Tuning a minibinder against a DUF424 protein

The starting design is a 94-residue helical minibinder that rests mainly on its first and fourth helices, with a little help from the third. Its target is a DUF424-containing protein from a mine drainage metagenome, or possibly one domain of that protein. All structures and binding changes here are computed predictions, with no measurement behind them.

Target sequence: MAPDPVEPDLGYVMRVHRVRAEFLVAACDAELLGRDLPVGTAGRTVKVTPEFYGERRVTRDELLWALQRATIANLLGARTLRLAQEGGFVDPTDAGDLGGVPHAEIFAMLG

Starting design: KKKKKKRKLKRLFEFLLIIVESEDDDDGDDDDKADFIELLKKLIKILDDDDDDDIDEIFDKLEEFEEKVKSVKNPALKEIAKIFIQILKMILNQ

Predicted structure:
């Protein structure tokens, strides 16, 4: 029998950006793809794109494995942040939000 | 929280600066590369001043940077710039 649950465990998308020596993990709740989220002032938005966050659904274990290797992580969405917090990757005091959508940017080399 | 945000921003700008300075083999668009380097250095200097008003100035400079990215011909530089502009915007909102 397959070890992975189907729907809840595949609720994430993730893309790894390898820039020189950095291992940048961008991950978000899959349902957020395509949304425009508010940033800053004057009606500015950022779009949650598959070019940045990925298109392929990944499991909890795949996301956690990537976070263990990440030098930079950009995490978006309540489900994604809950998983990262449970895994010990996100300090709750460092999490913020974009229009009510939880967000965290993690730099492993900052300490 | 605000002190951590400034450190993250500075780290990110410095990282992008290193990438841009090392991205060679362009096809003659040295002016675009020099403009990016100059803008990034200004942004890092603003963060070093530790002035709360710098956030609005950073947003203004990011808009200028976004416009320049639209005309960038080097595909690797363009892609890297898009990635970090998005991250920067998300951090500034926090």
């Amino acid at each position: 029998m397959a070890p992975d649950p189907v729907e809840p465990d595949l609720g994430y998308v993730m893309r790894v950006h390898r820039v020189r020596a950095e291992f940048l993990v961008a991950a978000c709740d899959a349902e957020l793809l395509g949304r425009d989220l508010p940033v800053g002032t004057a009606g500015r938005t950022v779009k949650v794109t598959p070019e940045f966050y990925g298109e392929r659904r990944v499991t909890r274990d795949e996301l956690l494995w990537a976070l263990q290797r990440a030098t930079i992580a950009n995490l978006l969405g309540a489900r994604t942040l809950r998983l990262a917090q449970e895994g010990g990757f996100v300090d709750p005091t460092d999490a913020g939000d974009l229009g009510g959508v939880p967000h965290a940017e993690i730099f492993a080399m900052l300490g | 929280k605000k002190k951590k945000k400034k450190r993250k921003l500075k780290r990110l700008f410095e990282f992008l600066l290193i990438i841009v300075e090392s991205e060679d083999d362009d096809d003659g668009d040295d002016d675009d590369k020099a403009d990016f380097i100059e803008l990034l250095k200004k942004l890092i200097k603003i963060l070093d001043d530790d002035d709360d008003d710098d956030i609005d100035e950073i947003f203004d400079k990011l808009e200028e940077f976004e416009e320049k990215v639209k005309s960038v011909k080097n595909p690797a530089l363009k892609e890297i710039a898009k990635i970090f502009i998005q991250i920067l915007k998300m951090i500034l909102n926090q």

Binder helix 1 runs past the target's D94, F107, E22 and V19, while helix 3 meets the target's R44. Helix 4 lies along a largely hydrophobic target surface that includes L24, F52, L76 and L98. Each mutant is compared with the baseline, the best design so far.

What does M90V do in helix 4?

Prediction: The mutant ranks far lower. Methionine reaches the target's L76, L98 and H103, whereas the valine version cannot be placed reliably. A short, branched side chain probably cannot fill that site.

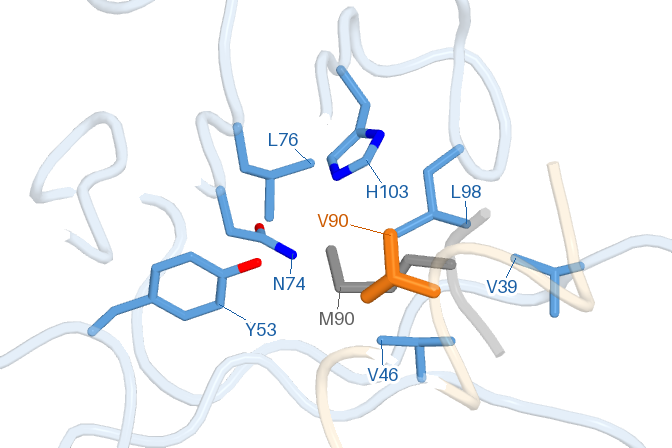
M90V, with the old side chain gray, the new one orange and target residues, including L76, L98 and H103, blue. Only one of the repeated predictions is pictured each time, with dashes for its possible hydrogen bonds; the discussion ignores those that don't recur across predictions.

What about reversing a charge in helix 1 with R11D?

Prediction: Predicted affinity is about the same. Arginine only grazes the target's F107 and L110, and aspartate rests against F107. Nearby, binder K8 gains a salt bridge to target E105 while binder K4 loses its bridge to target D94, perhaps an even trade.

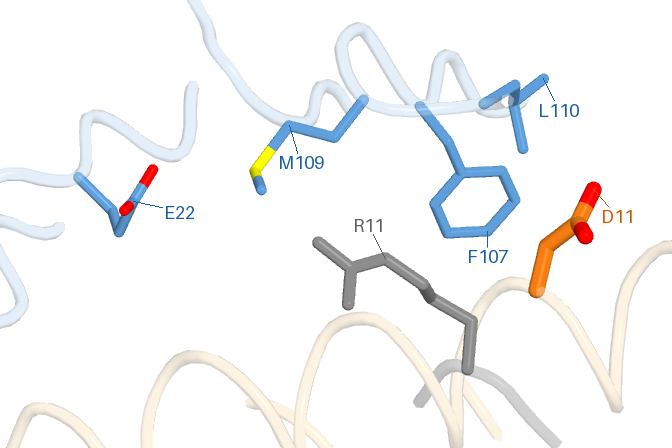
R11D beside target E22, F107, M109 and L110.

Does D60E in helix 3 make a difference?

Prediction: The ranking hardly moves. Aspartate only brushes the target's R44, and the longer glutamate finds no lasting partner.

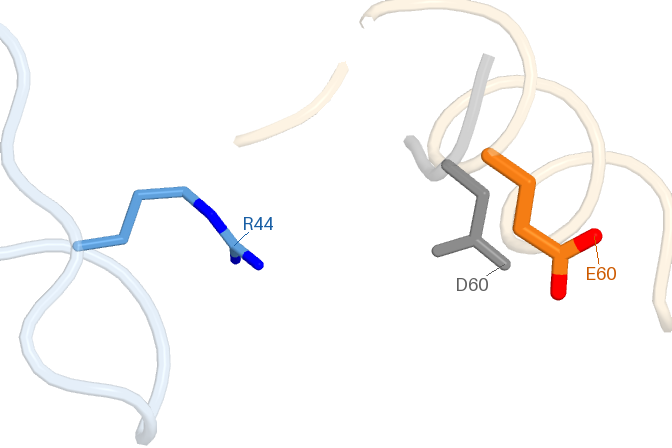
D60E with target R44.

How does E63A/I83V fare, spanning helices 3 and 4?

Prediction: It ranks about level with the baseline. Alanine gives up a salt bridge to target R44, and valine keeps target H17 while exchanging F52 for L24. That bridge seems dispensable, at least in this pairing.

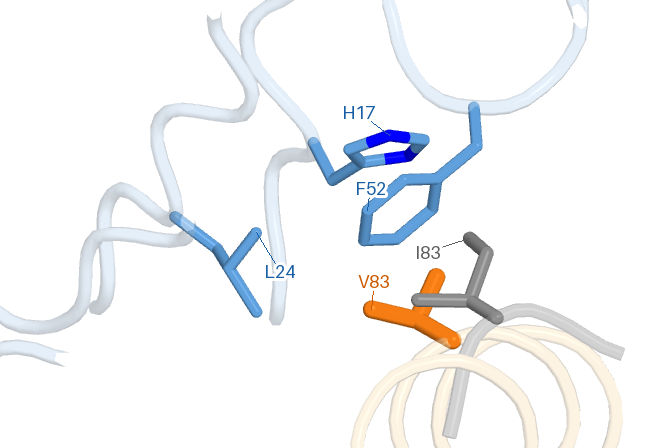
I83V among target H17, L24 and F52.

What happens with I87K in helix 4?

Prediction: Predicted affinity is far lower. Isoleucine sits against the target's L24, F52 and E105, and with lysine no dependable binding arrangement emerges. Burying a charge beside hydrophobic residues likely costs more than the nearby glutamate can repay.

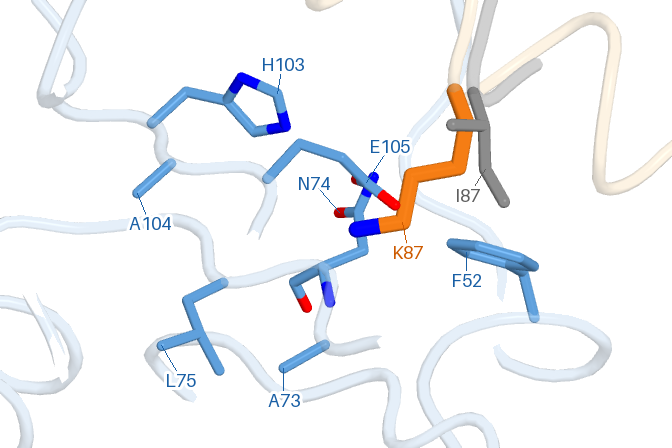
I87K laid onto the baseline's pose, near target F52, N74, H103 and E105.

And F15I, in helix 1?

Prediction: This mutant ranks higher and becomes the baseline. Phenylalanine touches the target's E22 and I72, while isoleucine keeps only E22. Farther along, binder K4 settles against target D94 and binder R7 against target L110, so the smaller side chain may let the helix seat better.

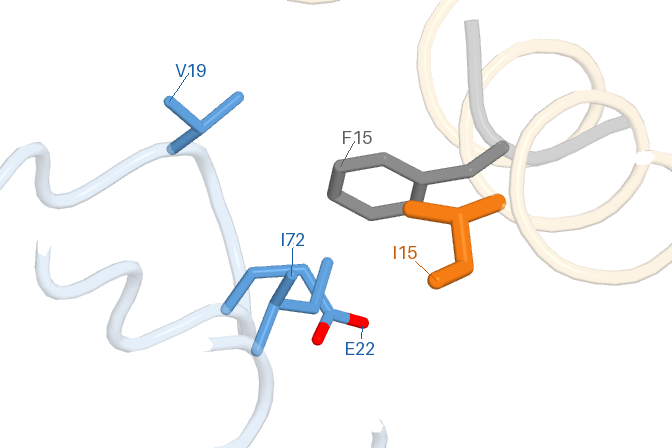
F15I near target V19, E22 and I72.

What comes of I80M/N93F, toward opposite ends of helix 4?

Prediction: Predicted affinity is higher, and both swaps join the baseline. Methionine keeps target V19 and adds R20. Phenylalanine keeps target V39, trading asparagine's L98 contact and hydrogen bond to the G40 backbone for R44 and V46. Binder F84 also gains target V19. Broader nonpolar contact may explain the result, but neither swap can be credited alone.

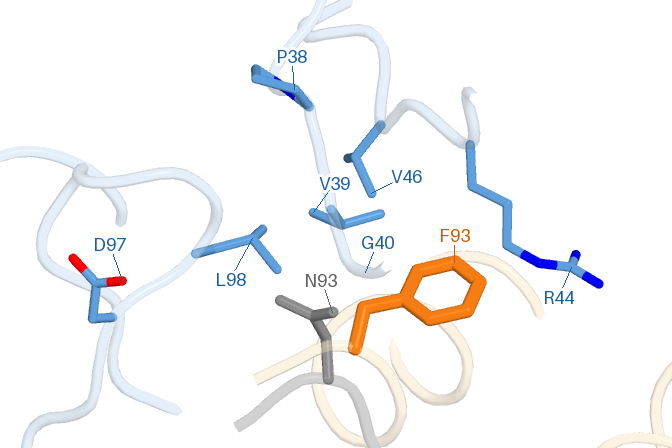
N93F amid target V39, G40, R44, V46 and L98.

Does shortening the binder's end residue with Q94N matter?

Prediction: The rank is essentially unchanged. Asparagine retains the hydrogen bond to target H103, adds one to its backbone and touches target G96, without evident benefit.

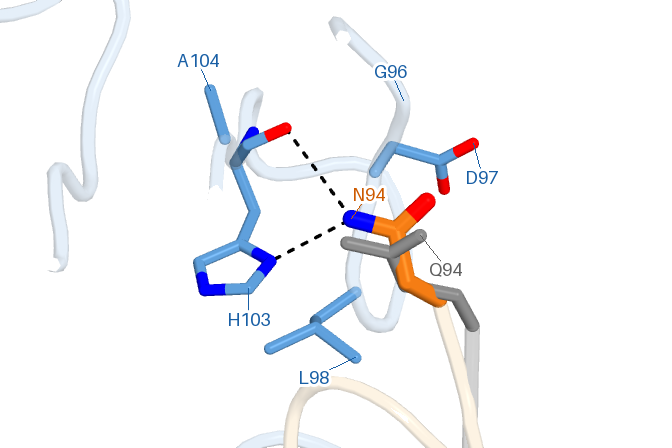
Q94N near target G96, D97 and H103.

What is the effect of I83Q/F93D in helix 4?

Prediction: The pair ranks lower. Position 83 moves from target H17 to F52. At 93, aspartate keeps target V39 but exchanges R44 and V46 for L98 and a hydrogen bond to the G40 backbone. The binder shifts, and its E23 loses a salt bridge to target R20. Making hydrophobic positions polar is a plausible cause, though either swap could be responsible.

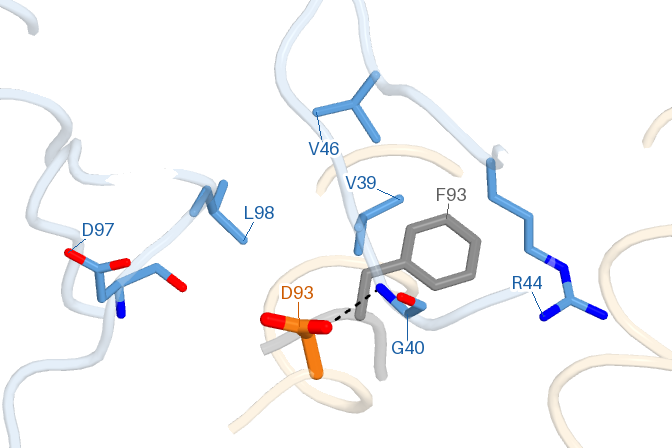
F93D with target V39, G40, R44, V46 and L98.

How about E23D, in the loop after helix 1?

Prediction: Predicted affinity holds roughly steady. The shorter acid still forms the salt bridge with target R20, suggesting that either length serves.

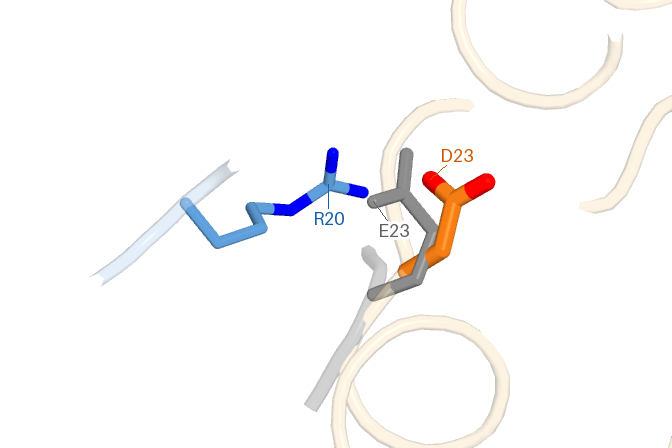
E23D beside target R20.

What does K4A do near the start of helix 1?

Prediction: It ranks about the same. Alanine loses lysine's salt bridge to target D94 and makes no stable contact in its place, so that bridge appears to contribute little.

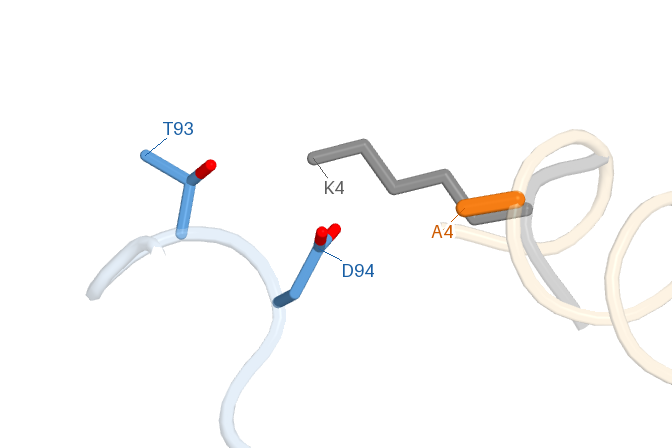
K4A with target T93 and D94.

And Q94T, back at the chain's end?

Prediction: There is no clear change in rank. Threonine also hydrogen-bonds to target H103, and it leans on that residue and G96. Several polar side chains can apparently do this job.

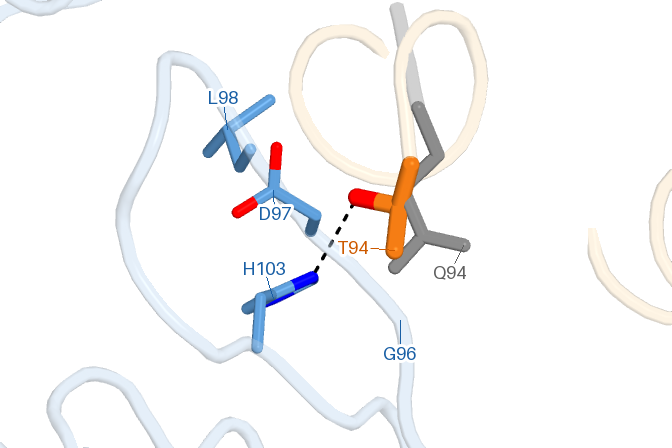
Q94T near target G96, L98 and H103.

Where does K89Y in helix 4 land?

Prediction: It ranks higher and is carried forward. Lysine has no consistent target contact, and tyrosine merely skims target R44, so direct contacts do not explain the gain. The effect may be indirect: binder R7 and K8 now touch target L110, and binder R11 hydrogen-bonds to the target's M109 backbone, although binder F59 leaves R44.

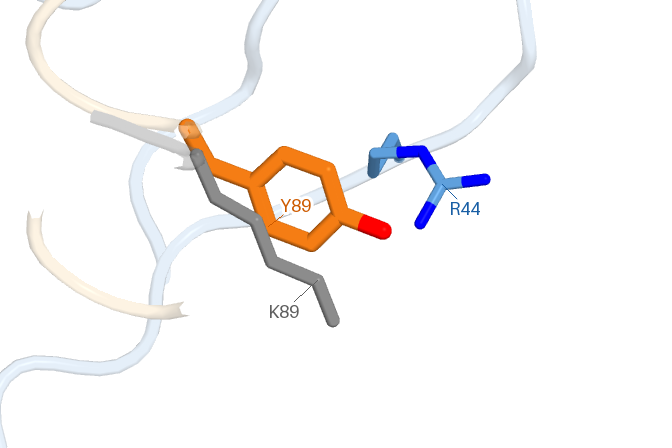
K89Y with target R44.

What follows from I91E in helix 4?

Prediction: Predicted affinity stays near the baseline's. Isoleucine contacts the target's E105 and F107, while glutamate keeps only E105, bringing like charges together. A new salt bridge from binder R11 to target E22 may help offset the repulsion.

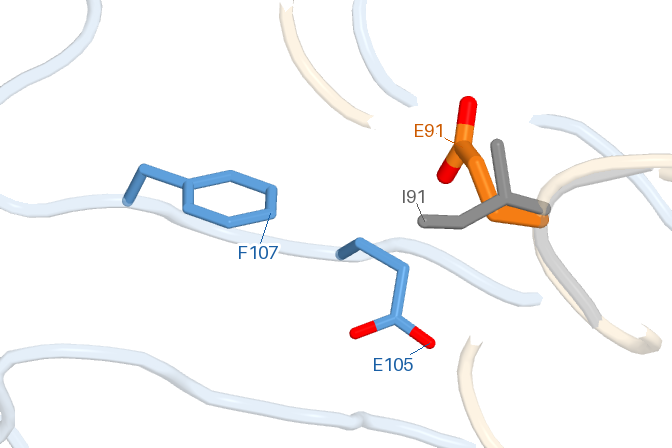
I91E beside target E105 and F107.

How does R7K/Y89E compare, in helices 1 and 4?

Prediction: It is roughly a tie, so the baseline stays. Lysine touches target L110 as arginine does. Glutamate replaces tyrosine's glancing contact with a salt bridge to target R44 and also meets V46. In this pairing, position 89 does not seem to need a ring.

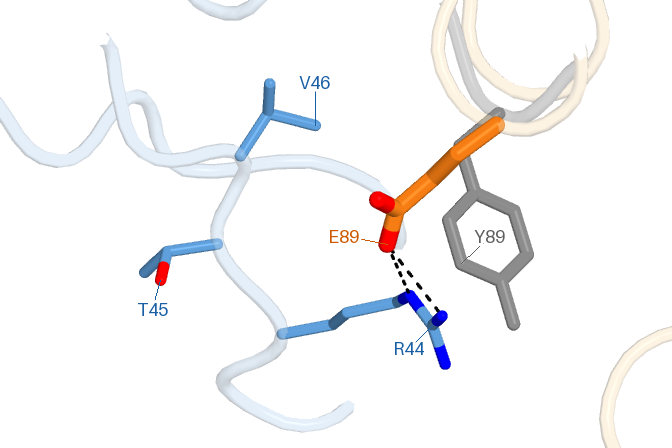
Y89E near target R44, T45 and V46.

What about F84M in helix 4?

Prediction: Predicted affinity is lower. Phenylalanine lies against target V19, but methionine keeps no regular hold on the target. Binder R11 also loses its hydrogen bond to target M109, and binder M90 its contact with target N74. The rigid ring may brace the interface in a way that a flexible chain cannot.

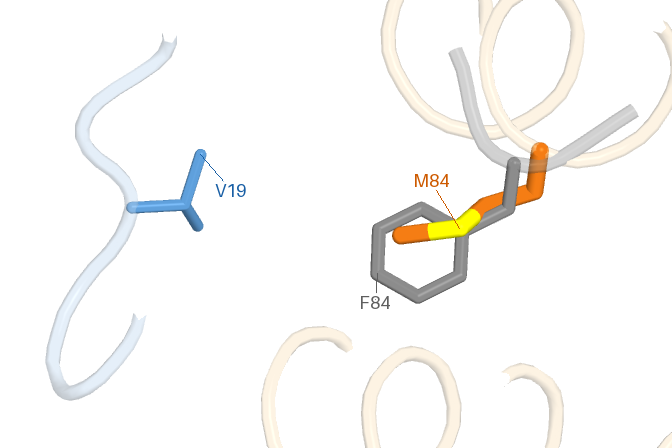
F84M with target V19.

The best design overall carries F15I/I80M/K89Y/F93 in place of the original residues, the last arising from N93F. It ranks far higher than the start, and its interface is predicted with confidence.

Final design: KKKKKKRKLKRLFEILLIIVESEDDDDGDDDDKADFIELLKKLIKILDDDDDDDIDEIFDKLEEFEEKVKSVKNPALKEMAKIFIQILYMILFQ

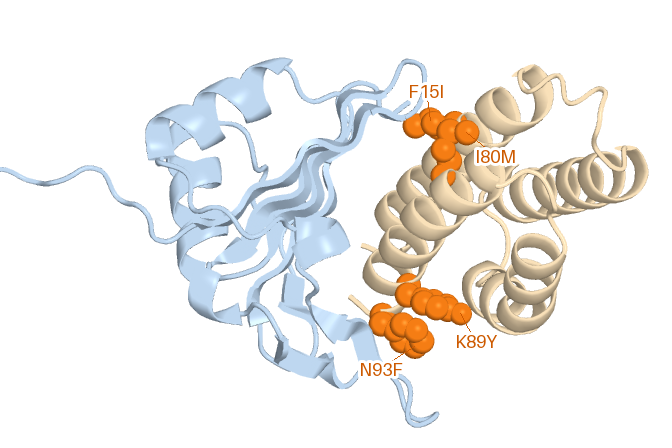
The final complex, with the target pale blue, the binder pale orange and side chains that differ from the start as orange spheres.

For this target, the predictions favor a hydrophobic face on binder helix 4. At its center, a long methionine at 90 reaches the target's L76, L98 and H103, and isoleucine at 87 meets the target's L24 and F52. Phenylalanine at 84 covers target V19, while methionine at 80 and phenylalanine at 93 are favored as a pair. Tyrosine is preferred to lysine at 89, though glutamate does about as well alongside R7K. On helix 1, isoleucine is preferred to phenylalanine at 15.

The polar contacts are more forgiving in these models: binder position 23 takes either acid, 94 takes several hydrogen-bonding side chains, and 4 can do without its salt bridge. What the predictions advise against is a short, branched residue at 90, a positive charge at 87, a flexible chain replacing the ring at 84, and polar residues at 83 and 93 together.